Interviewer: What chemical problem does this site pose?

Designer: The target, a VapC family toxin of a type II toxin-antitoxin system from a Candidatus Lokiarchaeota archaeon, presents a mostly helical surface where leucines lie among charged and polar groups. A binder has to cover the former while accommodating the latter. All structures and outcomes here are computed, not measured.

Interviewer: The target sequence is: MLLTIDSQIWIYYFDPNAKENKNVEKWFEGILAKEEIMLSSIIPLEVAHNLYAVPDLDKLSTENLILKWVTQENITFIPVDTNIMLLALELLKANRSKGIGGRDCLILASMLAKDVEALVTHDKNLLKITSLLRIDPVFVPPLILNKGEEFNDSTFVSKKN

The starting minibinder, 63 residues long, is: MALSYAREAIENASPEELARVIEEAREMLDNLRRAQKRNPGSEGIRDMVEDAERILRDAEARQ

Backbone model:
């Protein structure tokens, strides 16, 4: 299955002090060797920005980790070209009042351009996009929302423990 | 010039830290060389390999 994995999920995975780390690590055990991952080029920039801001993470080790990650064979990075930029601008107009920002629209545009239909995220607004298969690995077991399935905020509260 | 945290770590390494810094630089170089094989036309990866090689040479010269 072809996946886009949102920046926050990667941040939870790479930060051993994140409370979500264990759940995300467990989910990744079955994924990284088996699934093809396609990411907008904005995702590694967001992840690096956040990891270098974590006080307890050694900067040399973090630089090494990021280089290993961005050069992994099973991960394809989608550049922002003119086509994707124009798609993101259209998605922004379509999603203006839904709490979906410019960075989200860039990610969604890259997914649309490459026919990626599965989004792995913990963002409530992205979980509400019913045109996608959505996976939230912070839940135990992982929350899986098929196309057309609605996300409900009460699901968030009842499954968090 | 790329790999700025590796460069800084080399410049500031105590004798006790130098072995760790060299090990990290070797891991970076090995990874970049594998990436270069997969992307032989990439100028960016080539430049990073050259930077990692220079960093490692400088660190090993201090041993």
């Amino acid at each position: 299955m072809l996946l886009t994995i949102d920046s926050q999920i990667w941040i939870y995975y790479f930060d051993p002090n994140a409370k979500e780390n264990k759940n995300v690590e467990k989910w990744f055990e079955g994924i990284l060797a088996k699934e093809e991952i396609m990411l907008s080029s904005i995702i590694p920039l967001e992840v690096a920005h956040n990891l270098y801001a974590v006080p307890d993470l050694d900067k040399l080790s973090t630089e090494n980790l990021i280089l290993k990650w961005v050069t992994q064979e099973n991960i394809t990075f989608i550049p922002v070209d003119t086509n994707i930029m124009l798609l993101a601008l259209e998605l922004l107009k379509a999603n203006r009042s839904k709490g979906i920002g410019g960075r989200d629209c860039l990610i969604l545009a890259s997914m649309l351009a490459k026919d990626v239909e599965a989004l792995v995220t913990h963002d409530k607004n992205l979980l509400k996009i019913t045109s996608l298969l959505r996976i939230d690995p912070v839940f135990v077991p992982p929350l899986i929302l098929n196309k057309g399935e609605e996300f409900n905020d009460s699901t968030f509260v009842s499954k968090k423990n | 010039m790329a790999l700025s945290y590796a460069r800084e770590a080399i410049e500031n390494a105590s004798p006790e830290e130098l072995a760790r810094v060299i090990e990290e630089a070797r891991e970076m170089l090995d990874n970049l060389r594998r990436a270069q094989k997969r992307n032989p036309g990439s100028e960016g990866i080539r430049d990073m390999v050259e930077d990692a090689e220079r960093i490692l040479r400088d660190a090993e010269a201090r041993q």

Take S4A+Y5F+E24Q. In binder helix 1, the S4 and Y5 backbones hydrogen-bond to target E63, and Y5 lies against Y52, K59 and E63. In helix 2, E24 touches target L60 and bonds to S61 and N64, near the like-charged D58. True or false: this candidate binds less tightly.

Designer: True, by prediction. No reliable pose emerges, so contacts cannot explain it. The start remains the template, our best design so far.

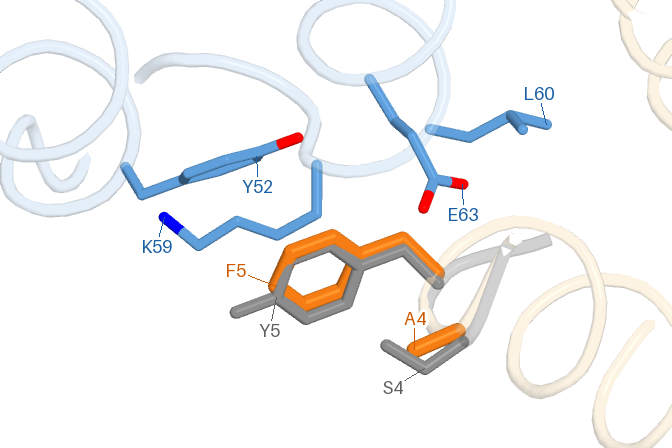
Y5F and S4A near target Y52, K59, L60 and E63, with old side chains gray, new ones orange and target residues blue. Here and below, any dashes link polar atoms that lie close in one sampled model; a bond that most other predictions lack is treated as absent in the text.

Interviewer: Binder E27 bonds to target N64 and pairs with K68; M28 rests against E63, N64 and L67. Is binding worse after E27D+M28N?

Designer: Yes, it is predicted worse, with uncertain placement. Shorter reach or lost hydrophobic cover could be responsible.

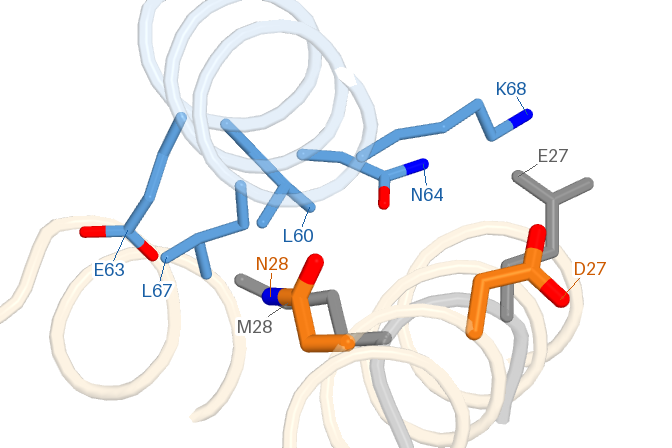
M28N and E27D near target E63, N64, L67 and K68.

Interviewer: Binder E24 bonds to target S61 and N64; N31 touches K68 and bonds to T71 and the L67 backbone. Does binding survive E24D+N31D intact?

Designer: No, modelled binding weakens greatly. Without a trustworthy pose, the cause stays open.

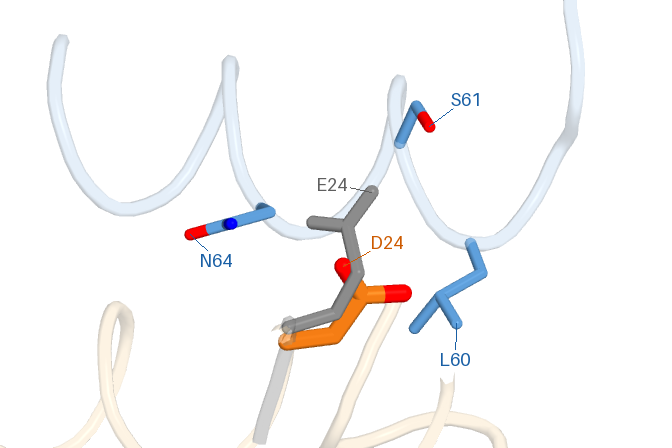
E24D, laid onto the earlier pose, near target L60, S61 and N64.

Interviewer: V21, in binder helix 2, sits against target L60. Does V21P reduce affinity?

Designer: No, predicted affinity increases, making this the template. Proline only grazes L60, while binder R20 gains a hydrogen bond to target S61. Binder A9 leaves L60 and N31 loses both hydrogen bonds, so the helix may settle differently.

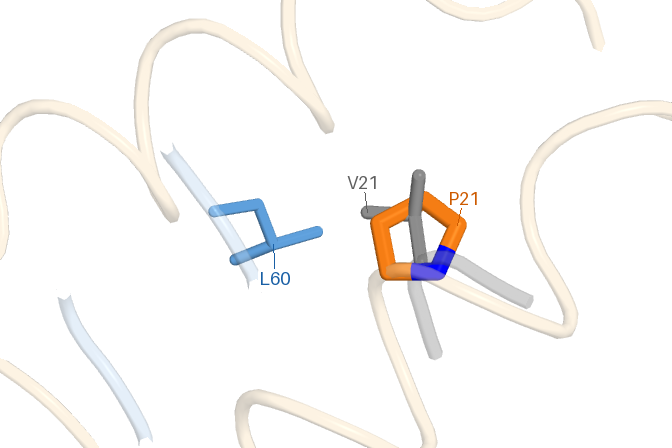
V21P beside target L60.

Interviewer: D51, in binder helix 3, has no lasting target contact. What's the verdict on D51E?

Designer: Indifferent: no real predicted change, so the template stays. E51 also finds no steady partner, though binder A9 regains target L60.

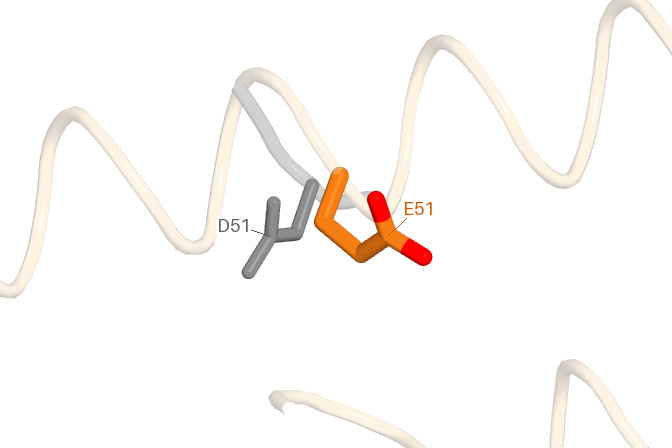
D51E, with no target residue close enough to draw.

Interviewer: Binder R20 forms a salt bridge with target D58 and bonds to S61. Is R20M better, worse or a tie?

Designer: Far worse, as computed. Methionine leans on target L60 but makes neither polar link, suggesting that hydrophobic contact cannot replace them.

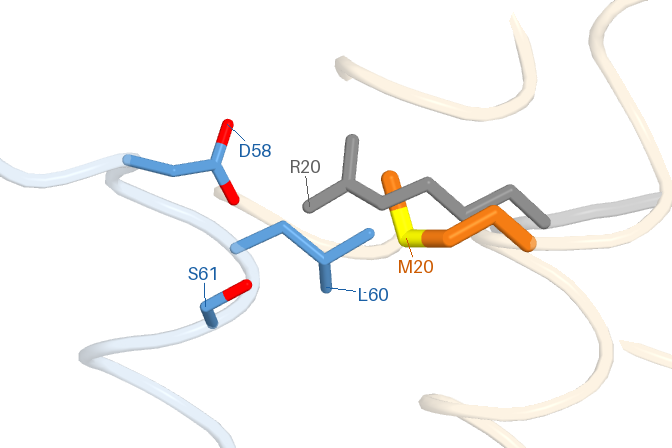
R20M near target D58, L60 and S61.

Interviewer: Binder S4 bonds to target E63 through its backbone; I55, in helix 3, lacks steady target contact. True or false: S4T+I55L binds less tightly.

Designer: False; it is predicted tighter and becomes the template. Contacts are unchanged, leaving the gain unexplained and neither substitution singled out.

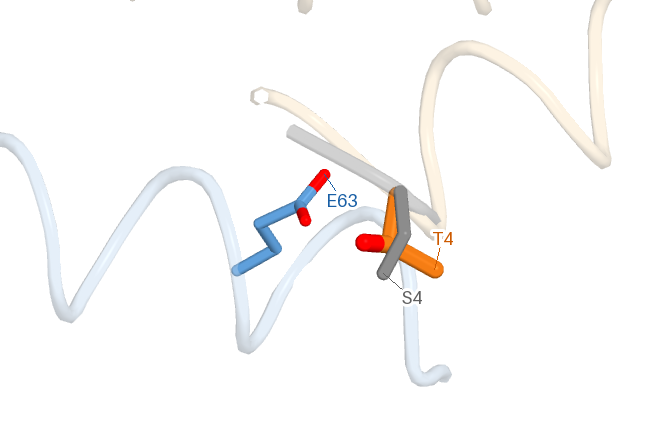
S4T beside target E63.

Interviewer: Binder L3, in a loop, brushes target E63 and L67; Y5 meets Y52, K59 and E63; M48, in helix 3, grazes L67. Is L3M+Y5H+M48Q a worse binder?

Designer: Yes, much worse in prediction. M3 and H5 keep those contacts, while Q48 loses its light touch. A smaller, more polar ring at position 5 may contribute, but the substitutions come together.

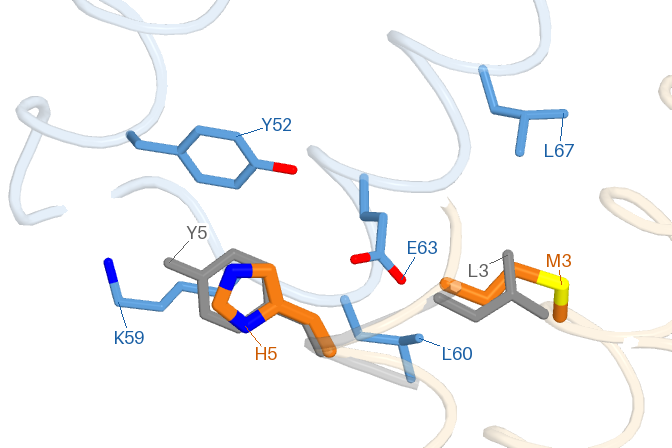
Y5H and L3M near target Y52, K59, E63 and L67.

Interviewer: Binder E24 still touches target L60 and bonds to S61 and N64. Does binding survive E24N?

Designer: It weakens sharply in the model. N24 keeps L60 and N64 but misses S61. Binder Y5 and A9 gain L60, while R20 loses its bridge to target D58, which may be the costly part.

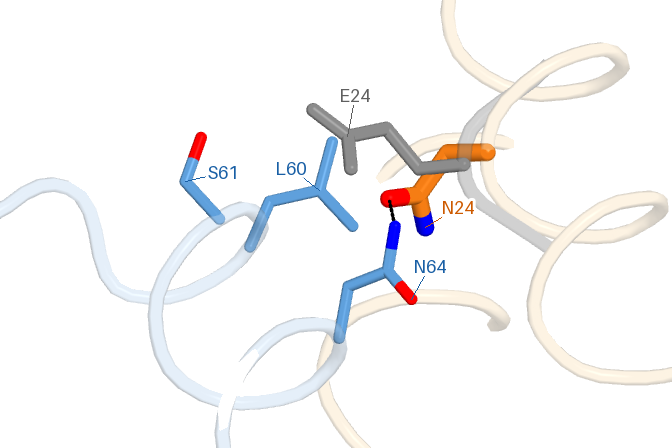
E24N near target L60, S61 and N64.

Interviewer: Binder A35, in helix 2, touches target T71; A25 and D51 have no steady target partners. Does A25V+A35Y+D51E reduce affinity?

Designer: No, computed affinity rises, and all three enter the template. Y35 lies against T71, V25 and E51 stay off the interface, and binder P21 settles onto target L60. The larger ring plausibly covers more surface, though its effect isn't isolated.

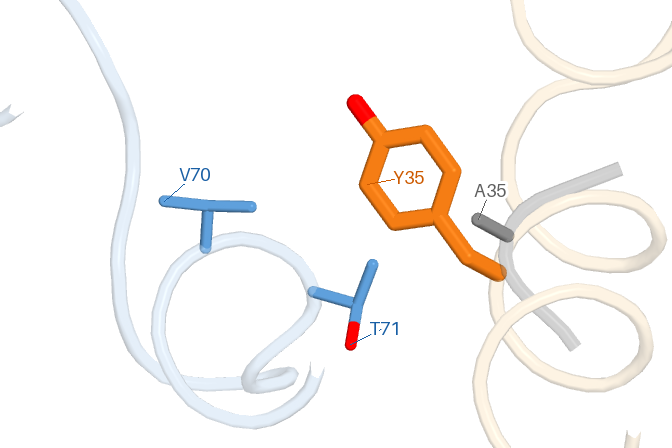
A35Y beside target V70 and T71.

Interviewer: Binder Y5 meets target Y52, K59 and E63, and P21 rests on L60. Your verdict on Y5F+P21Y?

Designer: Unfavorable: weaker predicted binding. Both positions keep their partners, but binder E24 now presses on target S61 and approaches D58. Repulsion between the acids may contribute.

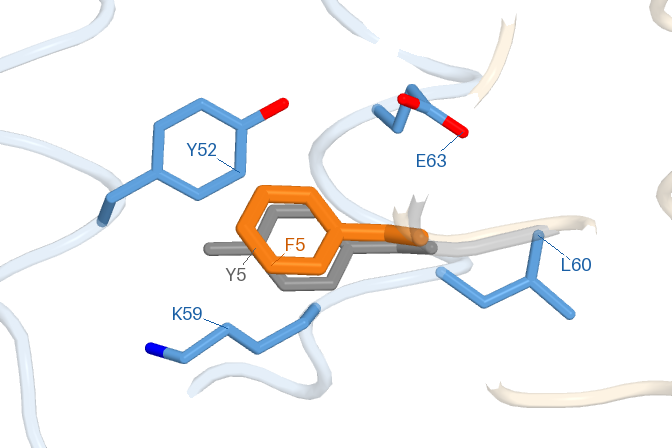
Y5F near target Y52, K59, L60 and E63.

Interviewer: The binder's T4 and Y5 backbones bond to target E63, and the ring reaches Y52. How would you tag T4A+Y5T: better, worse or tie?

Designer: Worse, by a large predicted margin. Both bonds persist, but T5 trades target Y52 for L60, suggesting that the missing aromatic ring matters.

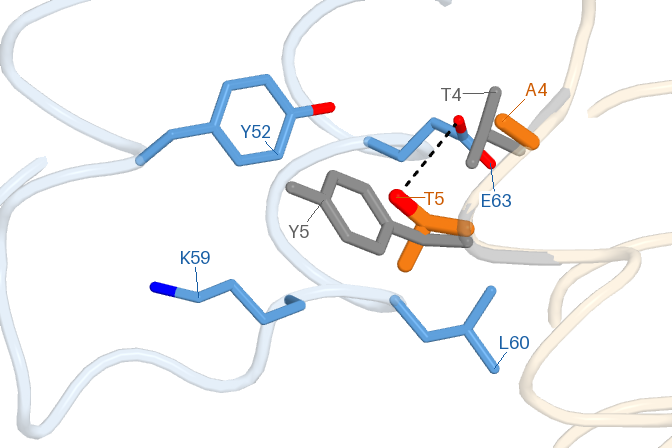
Y5T and T4A near target Y52, K59, L60 and E63.

Interviewer: Binder Y35 covers target T71, and M48 skims L67. True or false: Y35P+M48L binds less tightly.

Designer: True, far less tightly in the model. Those contacts remain, and binder R34 and R38 gain salt bridges to target E73, but R38 loses its bond to the T71 backbone. Proline may distort this stretch of helix.

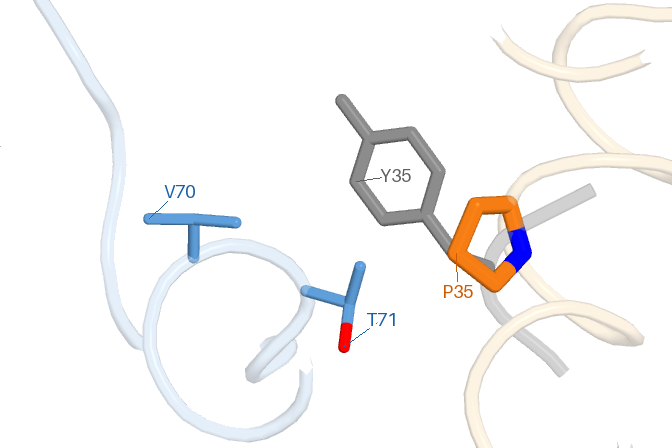
Y35P beside target V70 and T71.

Interviewer: Binder R20 engages target D58 and S61, while Y35 meets T71. Is binding worse after R20H+Y35F?

Designer: Yes, it is expected to be. F35 keeps T71, but H20 loses D58 and merely brushes S61, the likelier problem given R20M. Binder E24 also loses its S61 bond and N31 leaves target K68, although R38 gains a bridge to E73.

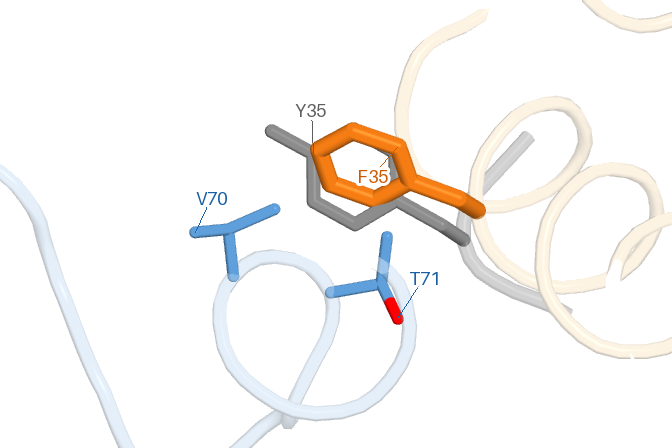
Y35F beside target V70 and T71.

Interviewer: Binder L3 grazes target E63 and L67; R38, in helix 2, bonds to the T71 backbone and touches E73. Does binding survive L3N+R38Q intact?

Designer: No, predicted binding falls steeply. N3 loses steady contact, and Q38 bonds to E73 instead of T71. Binder T4 loses its E63 bond and N31 leaves K68, so both ends of the interface may loosen.

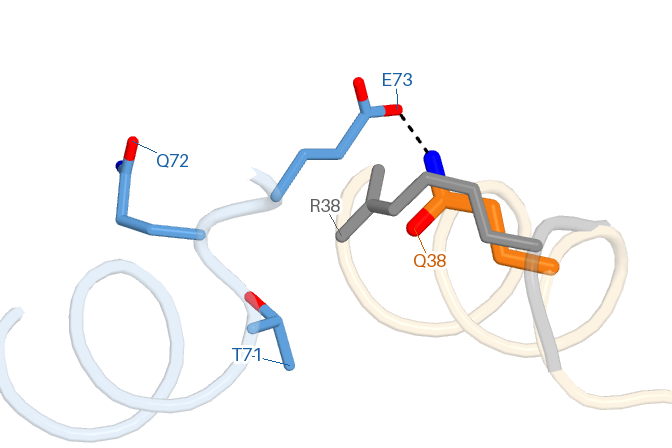
R38Q near target T71, Q72 and E73.

Interviewer: Binder Y5 meets target Y52, K59 and E63; E24 touches L60 and bonds to S61 and N64. Does Y5F+E24A reduce affinity?

Designer: No, predicted affinity seems steady, and the template stays. F5 keeps its contacts and A24 retains only L60, which binder P21 leaves. The tyrosine hydroxyl and glutamate hydrogen bonds appear dispensable, at least together.

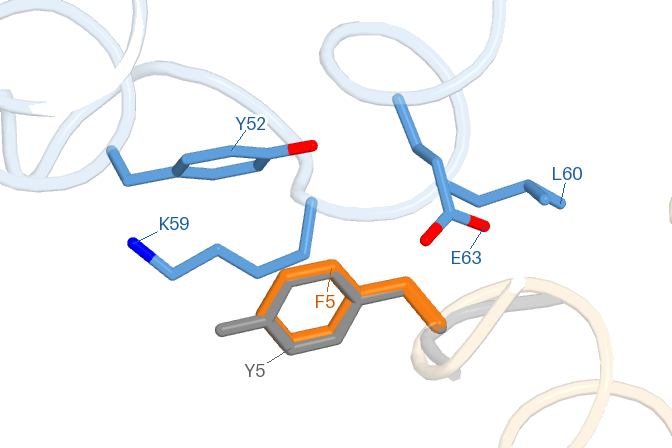
Y5F near target Y52, K59, L60 and E63.

Interviewer: Which design comes out best?

Designer: The one carrying S4T+V21P+A25V+A35Y+D51E+I55L, predicted to bind far better than the start, with a confidently modelled interface. Its sequence is: MALTYAREAIENASPEELARPIEEVREMLDNLRRYQKRNPGSEGIRDMVEEAERLLRDAEARQ

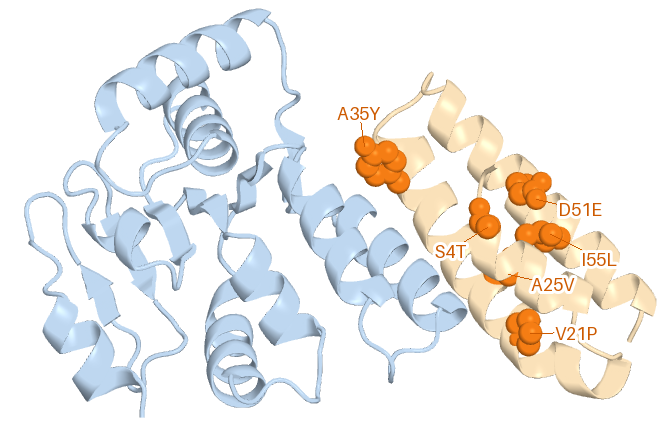
The final complex, target pale blue and binder pale orange, with side chains that differ from the start as orange spheres.

Interviewer: What does this target want from a binder?

Designer: The predictions favor binder positions 4 to 6 offering backbone hydrogen bonds to target E63, with tyrosine, or possibly phenylalanine, at 5 against Y52. Along helix 2, the clearest preference is arginine at 20, reaching target D58 and S61. Binder A9 and P21 cover target L60, and M28 and L32 cover L67. Polar E27 and N31 meet target N64 and K68, while Y35 and R38 hold the region around T71, though their support comes from combined substitutions.

The predictions disfavor replacing R20 or placing asparagine at 24, where alanine seems tolerable. More tentatively, they disfavor histidine or threonine at 5, a small polar residue at 28, glutamine at 38 and proline at 35, even though proline helps at 21.